Student: The target is a DUF4254 domain-containing protein: MIITSSKILSIFSDFIKNPKGDRMSDDEVQRLVYLIVKANKILWDLEDSARLSELGDKHIAEAKRNIDIHNQQRNELIREIDTALARLLDVSRGTESSFYSESPGMIIDRLSIIFIKLSVVQKITSFIKEGSLKLEYIDKEKILEGQIESIGNFLDLYMERLLKKEVFFEIQQPVKIYNDIRVKEYIKLVNNQGK

The starting design is an 87-residue minibinder: MTLNELFENPEFKVAFRHQLNKLFGEGSFESIDDFEIFEEGDEVYFRTKDGKEYSFPADKFDEELLFFESPSILALIIKISVANARQ

Predicted starting complex, target first:
Amino acid sequence: MIITSSKILSIFSDFIKNPKGDRMSDDEVQRLVYLIVKANKILWDLEDSARLSELGDKHIAEAKRNIDIHNQQRNELIREIDTALARLLDVSRGTESSFYSESPGMIIDRLSIIFIKLSVVQKITSFIKEGSLKLEYIDKEKILEGQIESIGNFLDLYMERLLKKEVFFEIQQPVKIYNDIRVKEYIKLVNNQGK
Amino acid sequence: MTLNELFENPEFKVAFRHQLNKLFGEGSFESIDDFEIFEEGDEVYFRTKDGKEYSFPADKFDEELLFFESPSILALIIKISVANARQ
Repeated sequence: MIITSSKILSIFSDFIKNPKGDRMSDDEVQRLVYLIVKANKILWDLEDSARLSELGDKHIAEAKRNIDIHNQQRNELIREIDTALARLLDVSRGTESSFYSESPGMIIDRLSIIFIKLSVVQKITSFIKEGSLKLEYIDKEKILEGQIESIGNFLDLYMERLLKKEVFFEIQQPVKIYNDIRVKEYIKLVNNQGK
Repeated sequence: MTLNELFENPEFKVAFRHQLNKLFGEGSFESIDDFEIFEEGDEVYFRTKDGKEYSFPADKFDEELLFFESPSILALIIKISVANARQ
């Protein structure tokens, strides 16, 4: 019923190991967990591409636009995970409950990013034969594995606390100001009055 | 996506060249024509304009790695693989 960190990590692993397969579950939360690791993989690839100034300003601008689009999609997925979990766990502010500022969707998002990084480091490590470079990469693996374990253990406890009404979270509503025509007109007015 | 398909993309190859230069030294590869990378049979080949050729077992260049489609990761892996071959 309640998704566990172990199940979440298995979904991430299935995505990375089977890139051509569609392993999406009928379960809404499990499907959203798959979609967020996919979104973060796309963002990983785009961030790598955006660093390539030699491809010219048009390429960099296009990569940055695509990053903005996929960051918005990722934020929407975080909200969808939180909405689904809030419904399934009947999350509400109680008289004795504590507010947690980081929602379960944010934690799952962060886990997916760390998992992707670990997968990359593990693959690089497999090409290093021996020596101090190998030891450095093995240490990177251990750090990332420790982070996954710590965050995963916290998430499992967080789910239990939500079920017991000991804590609650709020689903963030997007506040958009960059495309508001009235704000754009105000900014133009202020800029014309300056210097 | 296969290794050969990735390196047939000129934009990917330009990005990879940039990353190679960071790892091998700026100016090492002035053009995407200064190197070739391809899989043939059970080997991946890295060939440079100065006549050097390296080969690596293809089984490590698997679908999981190529899924990332990353010039920076692949350049680092080639640098590591060349260092291994020079032992």

Where do they meet?

Tutor: On a mostly helical surface. Binder helix 2 lies against target L52, E54 and L55, while helices 3 and 4 and nearby loops cover target K41, D48 and the stretch from I116 to K129. All structures and binding effects here are predicted, not measured.

Student: Binder F61, in a loop, rests against target F127. Does F61Y favour or disfavour binding?

Tutor: It disfavours predicted binding. Y61 keeps no steady hold on the target, binder F56 meets F127 instead, and binder H18 lets go of target E54. The added hydroxyl may unsettle a ring in nonpolar surroundings.

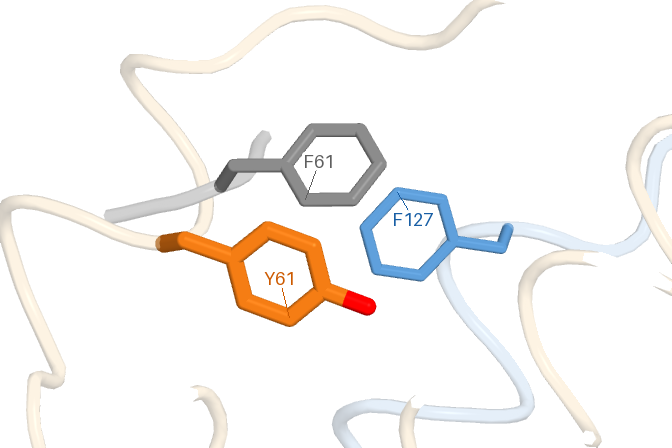
F61Y beside target F127, with the old side chain gray, the new one orange and target residues blue. The close-ups each come from a single predicted structure, whose polar contacts are dashed; the text counts only contacts that most of the models share.

Student: F67, in binder helix 3, touches target F15, P19 and K41, and its backbone hydrogen-bonds to K41. How would you characterise F67W?

Tutor: Unfavourable: modelled binding suffers. Tryptophan keeps all the same contacts, so they don't explain the loss.

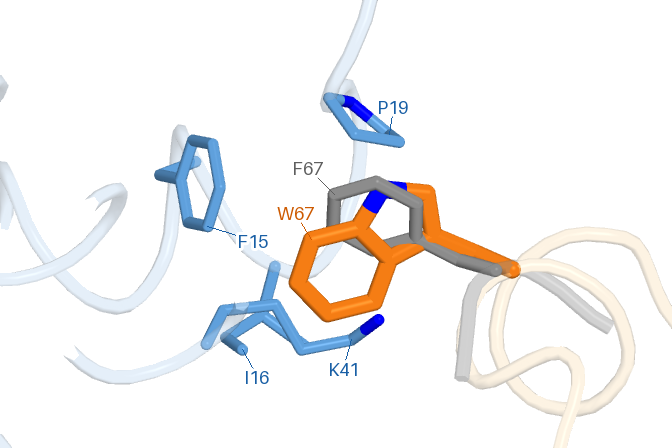
F67W with target F15, I16, P19 and K41.

Student: A15, in binder helix 2, sits against target L52. What happens with A15Y?

Tutor: Predicted binding deteriorates sharply. The mutant cannot be placed reliably on the target, perhaps because a tyrosine ring won't fit where a methyl group sits.

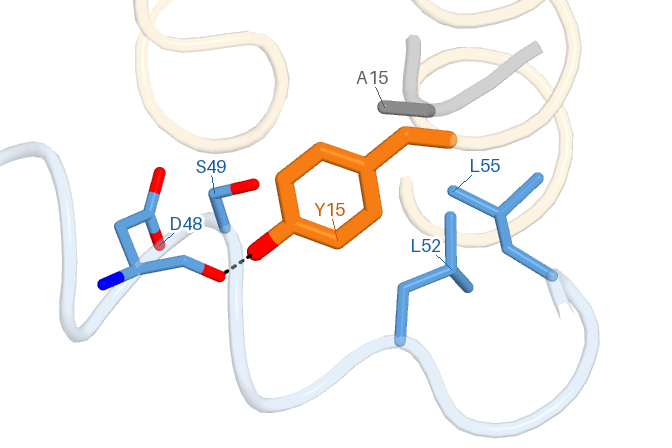
A15Y with target D48, S49, L52 and L55.

Student: S72, in binder helix 4, hydrogen-bonds to target D48. S72N: good idea or bad?

Tutor: Good idea; predicted affinity rises, and this mutant becomes the working design. N72 keeps the hydrogen bond and also nestles against D48. Its larger amide probably fills the space better while still offering the carboxylate a donor.

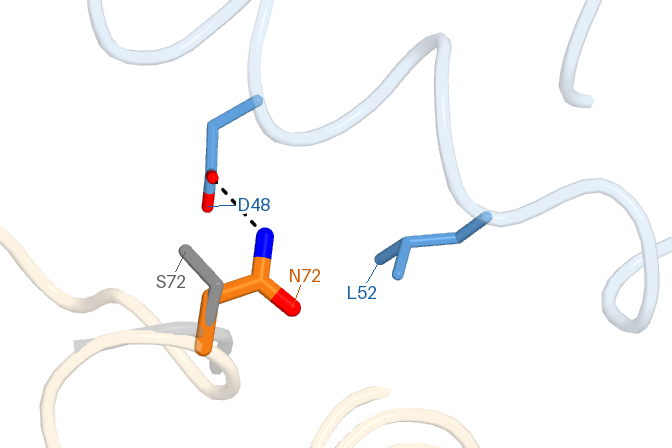
S72N near target D48 and L52.

Student: The binder's loop residue S70 also hydrogen-bonds to target D48. Does S70F favour binding?

Tutor: It strongly disfavours computed binding, and no convincing complex emerges. Phenylalanine removes the bonding hydroxyl and probably forces nonpolar bulk against a charged group.

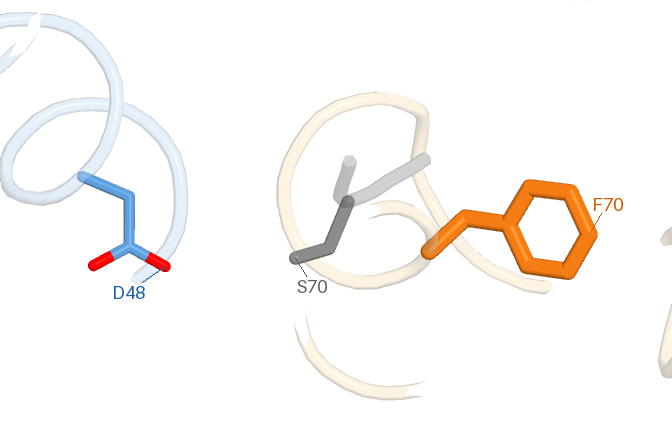
S70F beside target D48.

Student: N84, in binder helix 4, hydrogen-bonds to the backbone of target F127 and touches K129. What is the effect of N84Q?

Tutor: Favourable: predicted binding improves, and the replacement joins S72N in the working design. Q84 bonds to the backbone of target F127 and K129 and lies against I128 and K129, although binder I80 loses touch with F127. The extra methylene probably helps the amide reach along the target backbone.

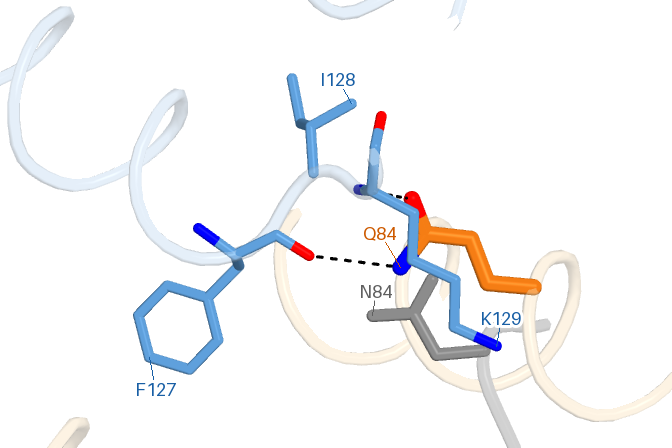
N84Q with target F127, I128 and K129.

Student: I73, in binder helix 4, contacts target V120. What happens when the binder carries I73D?

Tutor: Binding is expected to fall steeply, with no dependable bound arrangement. Aspartate is costly to strip of water, and a nonpolar neighbour like valine probably offers nothing in return.

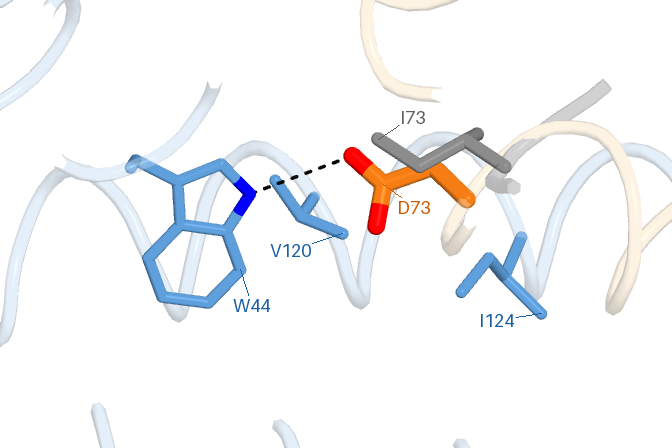
I73D with target W44, V120 and I124.

Student: Binder Q84 bonds to the target backbone at F127 and K129 and touches I128 and K129. Is Q84F a good idea or a bad one?

Tutor: A bad one; predicted binding drops a long way, and the binder's placement becomes uncertain. A phenyl ring cannot make the amide's hydrogen bonds, which likely accounts for the loss.

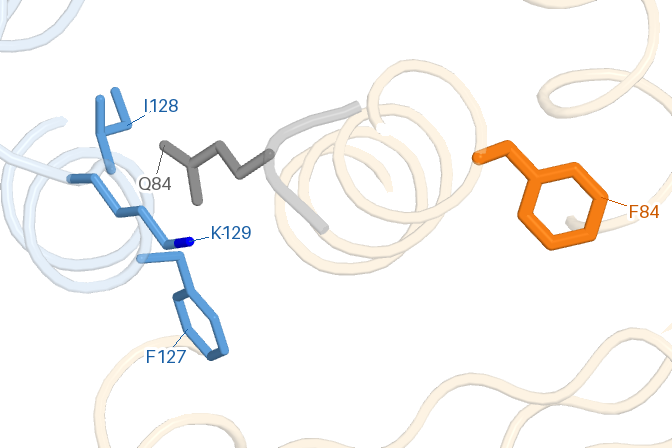
Q84F laid onto the earlier design's pose, with target F127, I128 and K129.

Student: Back to binder F61 and its contact with target F127. Does F61L favour or disfavour binding?

Tutor: It heavily disfavours modelled binding. L61 still touches F127, and binder F56 joins it, so the contacts don't account for the drop. Taken with the tyrosine mutant, this suggests the position needs a flat, wholly nonpolar ring.

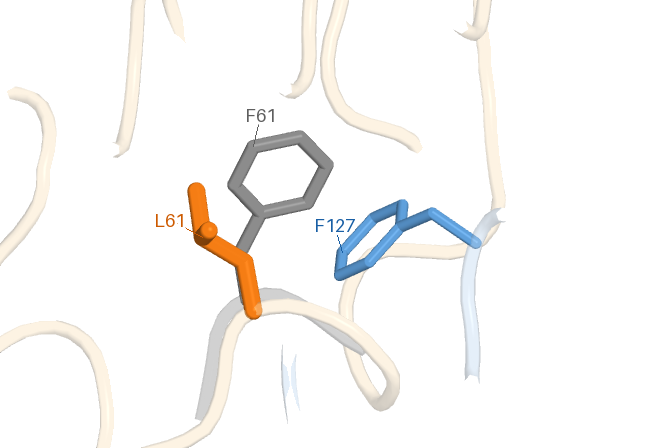
F61L beside target F127.

Student: L65, in binder helix 3, leans on target K123 and F127. How would you describe the effect of L65F?

Tutor: Very unfavourable: predicted binding suffers badly. F65 keeps K123 but loses F127. Binder I77 gains target I124, but binder F68 leaves target I116 and binder R17 loses its salt bridge to target E54. The larger ring may shift how the whole binder sits.

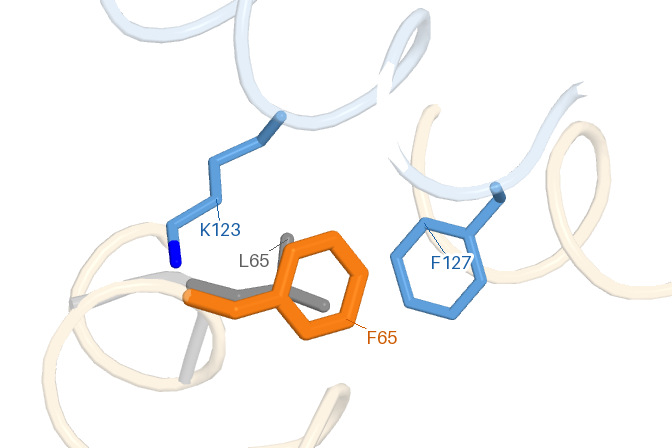
L65F with target K123 and F127.

Student: I80, in binder helix 4, touches target I128. What becomes of binding with I80Y?

Tutor: It is predicted to deteriorate greatly, leaving no trustworthy picture of the complex. Tyrosine may be too long, or its tip too polar, for this hydrophobic patch.

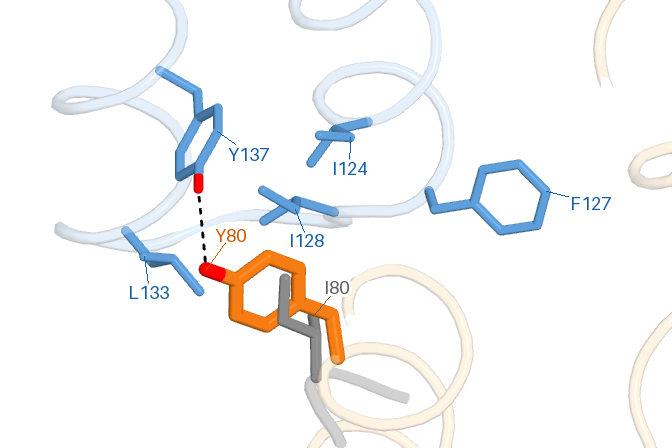
I80Y among target I124, F127, I128, L133 and Y137.

Student: What about Q84E, where the binder's glutamine bonds to the backbone of target F127 and K129? Good idea or bad?

Tutor: Bad idea; computed binding drops, though less than with phenylalanine. E84 still touches target I128 and K129 and bonds to the K129 backbone, but the bond to F127 goes. Glutamate has the same reach without the amide's donor, which the F127 backbone presumably needs.

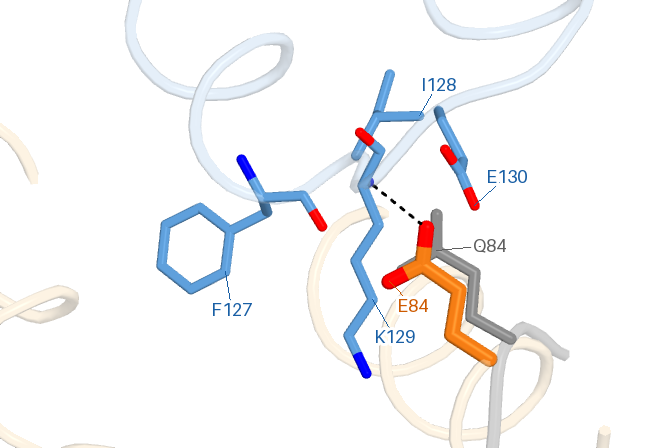
Q84E with target F127, I128, K129 and E130.

Student: In the working design, E63 of helix 3 touches target P19. Does E63R favour binding or disfavour it?

Tutor: It strongly disfavours predicted binding. R63 finds no lasting partner, binder E64 stops pressing against target K123, and binder F67 loses target F15 and its backbone bond to K41. Reversing the charge near a lysine-rich surface may push helix 3 out of position.

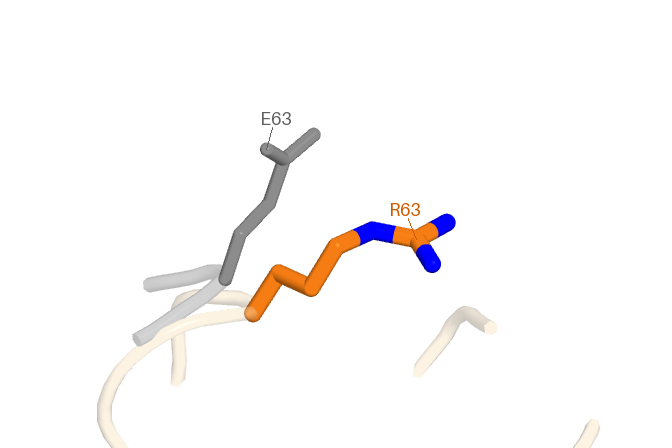
E63R with the old binder laid onto the new pose, and no target residue close enough to draw.

Student: R17, in binder helix 2, forms a salt bridge with target E54. How would you characterise R17V?

Tutor: Neutral: modelled binding is about the same, and the working design keeps R17. Valine makes no stable target contact, so the salt bridge seems to contribute little, as is common when water competes for both charges.

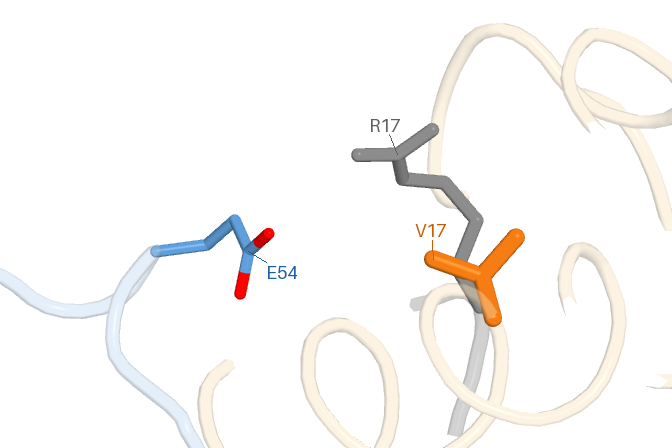
R17V near target E54.

Student: Its neighbour H18 touches target L52 and E54 and hydrogen-bonds to E54. What happens with H18G?

Tutor: Predicted binding improves, so H18G enters the working design. G18 only grazes E54, but new contacts appear between binder A15 and target L55, binder Q19 and target L52, and binder F68 and target W44. Removing the histidine may let the binder settle more snugly, outweighing the lost bond.

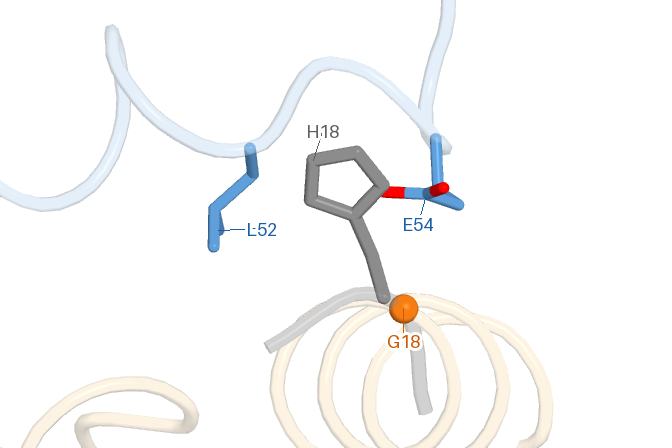
H18G with target L52 and E54.

Student: F68, in binder helix 3, now lies among target K41, W44, I116 and V120. F68L: good idea or bad?

Tutor: Bad idea; expected affinity plunges. L68 merely brushes target K41 and D45. Binder Q19 gains a hydrogen bond to target E54, but binder E64 loses its packing against target K123, and binder F67 its backbone bond to K41. Leucine is probably too small to fill the ring's pocket.

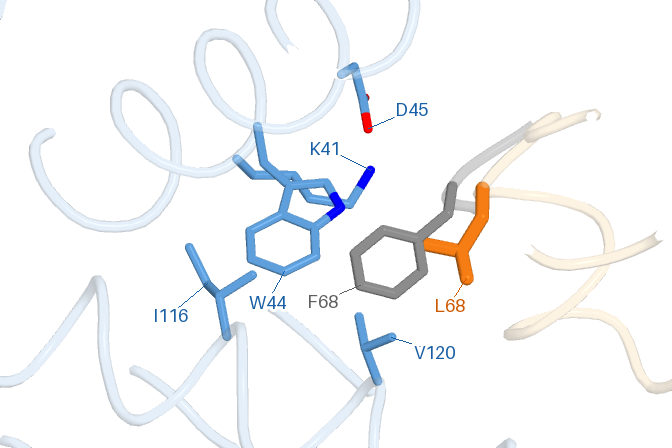
F68L among target K41, W44, D45, I116 and V120.

Student: Binder S70 still hydrogen-bonds to target D48. Does S70T favour or disfavour binding?

Tutor: It greatly disfavours predicted binding. T70 presses against target D45 and D48 without that bond. Binder N72 also loses a hydrogen bond to D48, and binder F68 parts from target W44 and I116. The extra methyl probably turns the hydroxyl away and crowds a tight spot, consistent with the phenylalanine mutant.

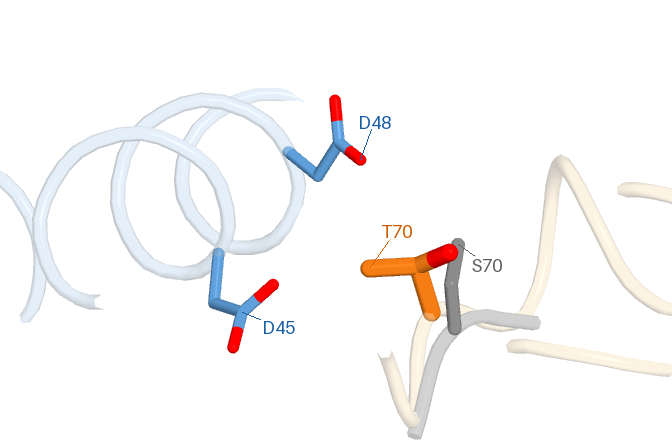
S70T with target D45 and D48.

Student: What is the effect of Q84V, replacing the binder glutamine that bonds to the target backbone at F127 and K129?

Tutor: Highly unfavourable: computed binding suffers severely, and the mutant has no well-defined position on the target. Short, branched valine presumably lacks both the reach and the polar tip this contact needs.

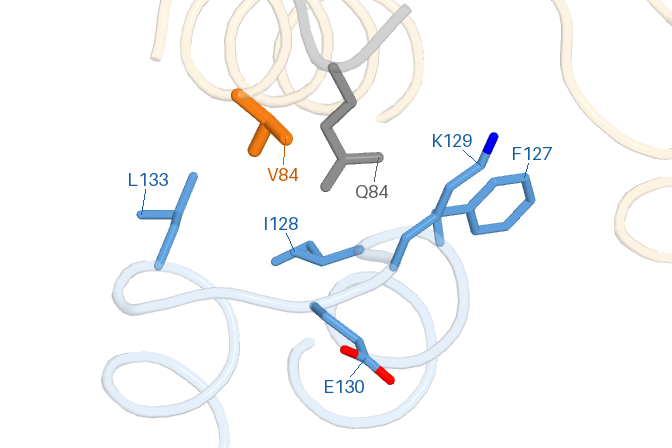
Q84V with target F127, I128, K129, E130 and L133.

Student: Which design comes out best overall?

Tutor: The one carrying H18G, S72N and N84Q. It is predicted to bind far better than the start, with a confidently modelled interface. Its sequence is: MTLNELFENPEFKVAFRGQLNKLFGEGSFESIDDFEIFEEGDEVYFRTKDGKEYSFPADKFDEELLFFESPNILALIIKISVAQARQ

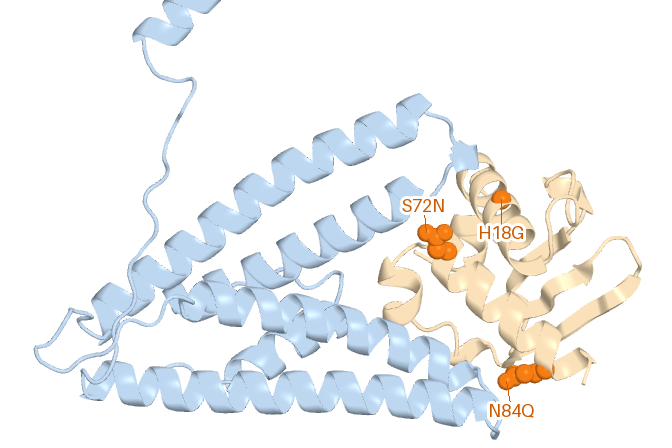
The final complex, with the target pale blue, the binder pale orange and the side chains that differ from the start as orange spheres.

Student: So what does this target want from a binder?

Tutor: The predictions favour a closely fitted nonpolar core. That means phenylalanine at binder position 68 for the pocket around target W44, I116 and V120, at 67 against target F15 and P19, and at 61 against target F127. Aliphatic side chains complete it, with binder L65 on target K123 and F127, binder I73 on target V120, and binder I80 on target I128 and L133.

They also favour neutral hydrogen-bonding groups of a particular length. Serine at binder position 70 and asparagine at 72 hold target D48, while glutamine at 84 reaches the target backbone at F127 and K129. Where helix 2 faces target L52, E54 and L55, small residues do best among those tried, alanine at 15 and glycine at 18, and the salt bridge from binder R17 appears dispensable.

On the binder, the predictions argue against extra bulk at 15, 65, 67, 70 and 80, leucine in place of the rings at 61 and 68, and a hydroxyl on the ring at 61. They also disfavour a negative charge at 73, a positive one at 63, and loss of the amide at 84. Even a replacement as conservative as serine to threonine can cost much of the predicted binding.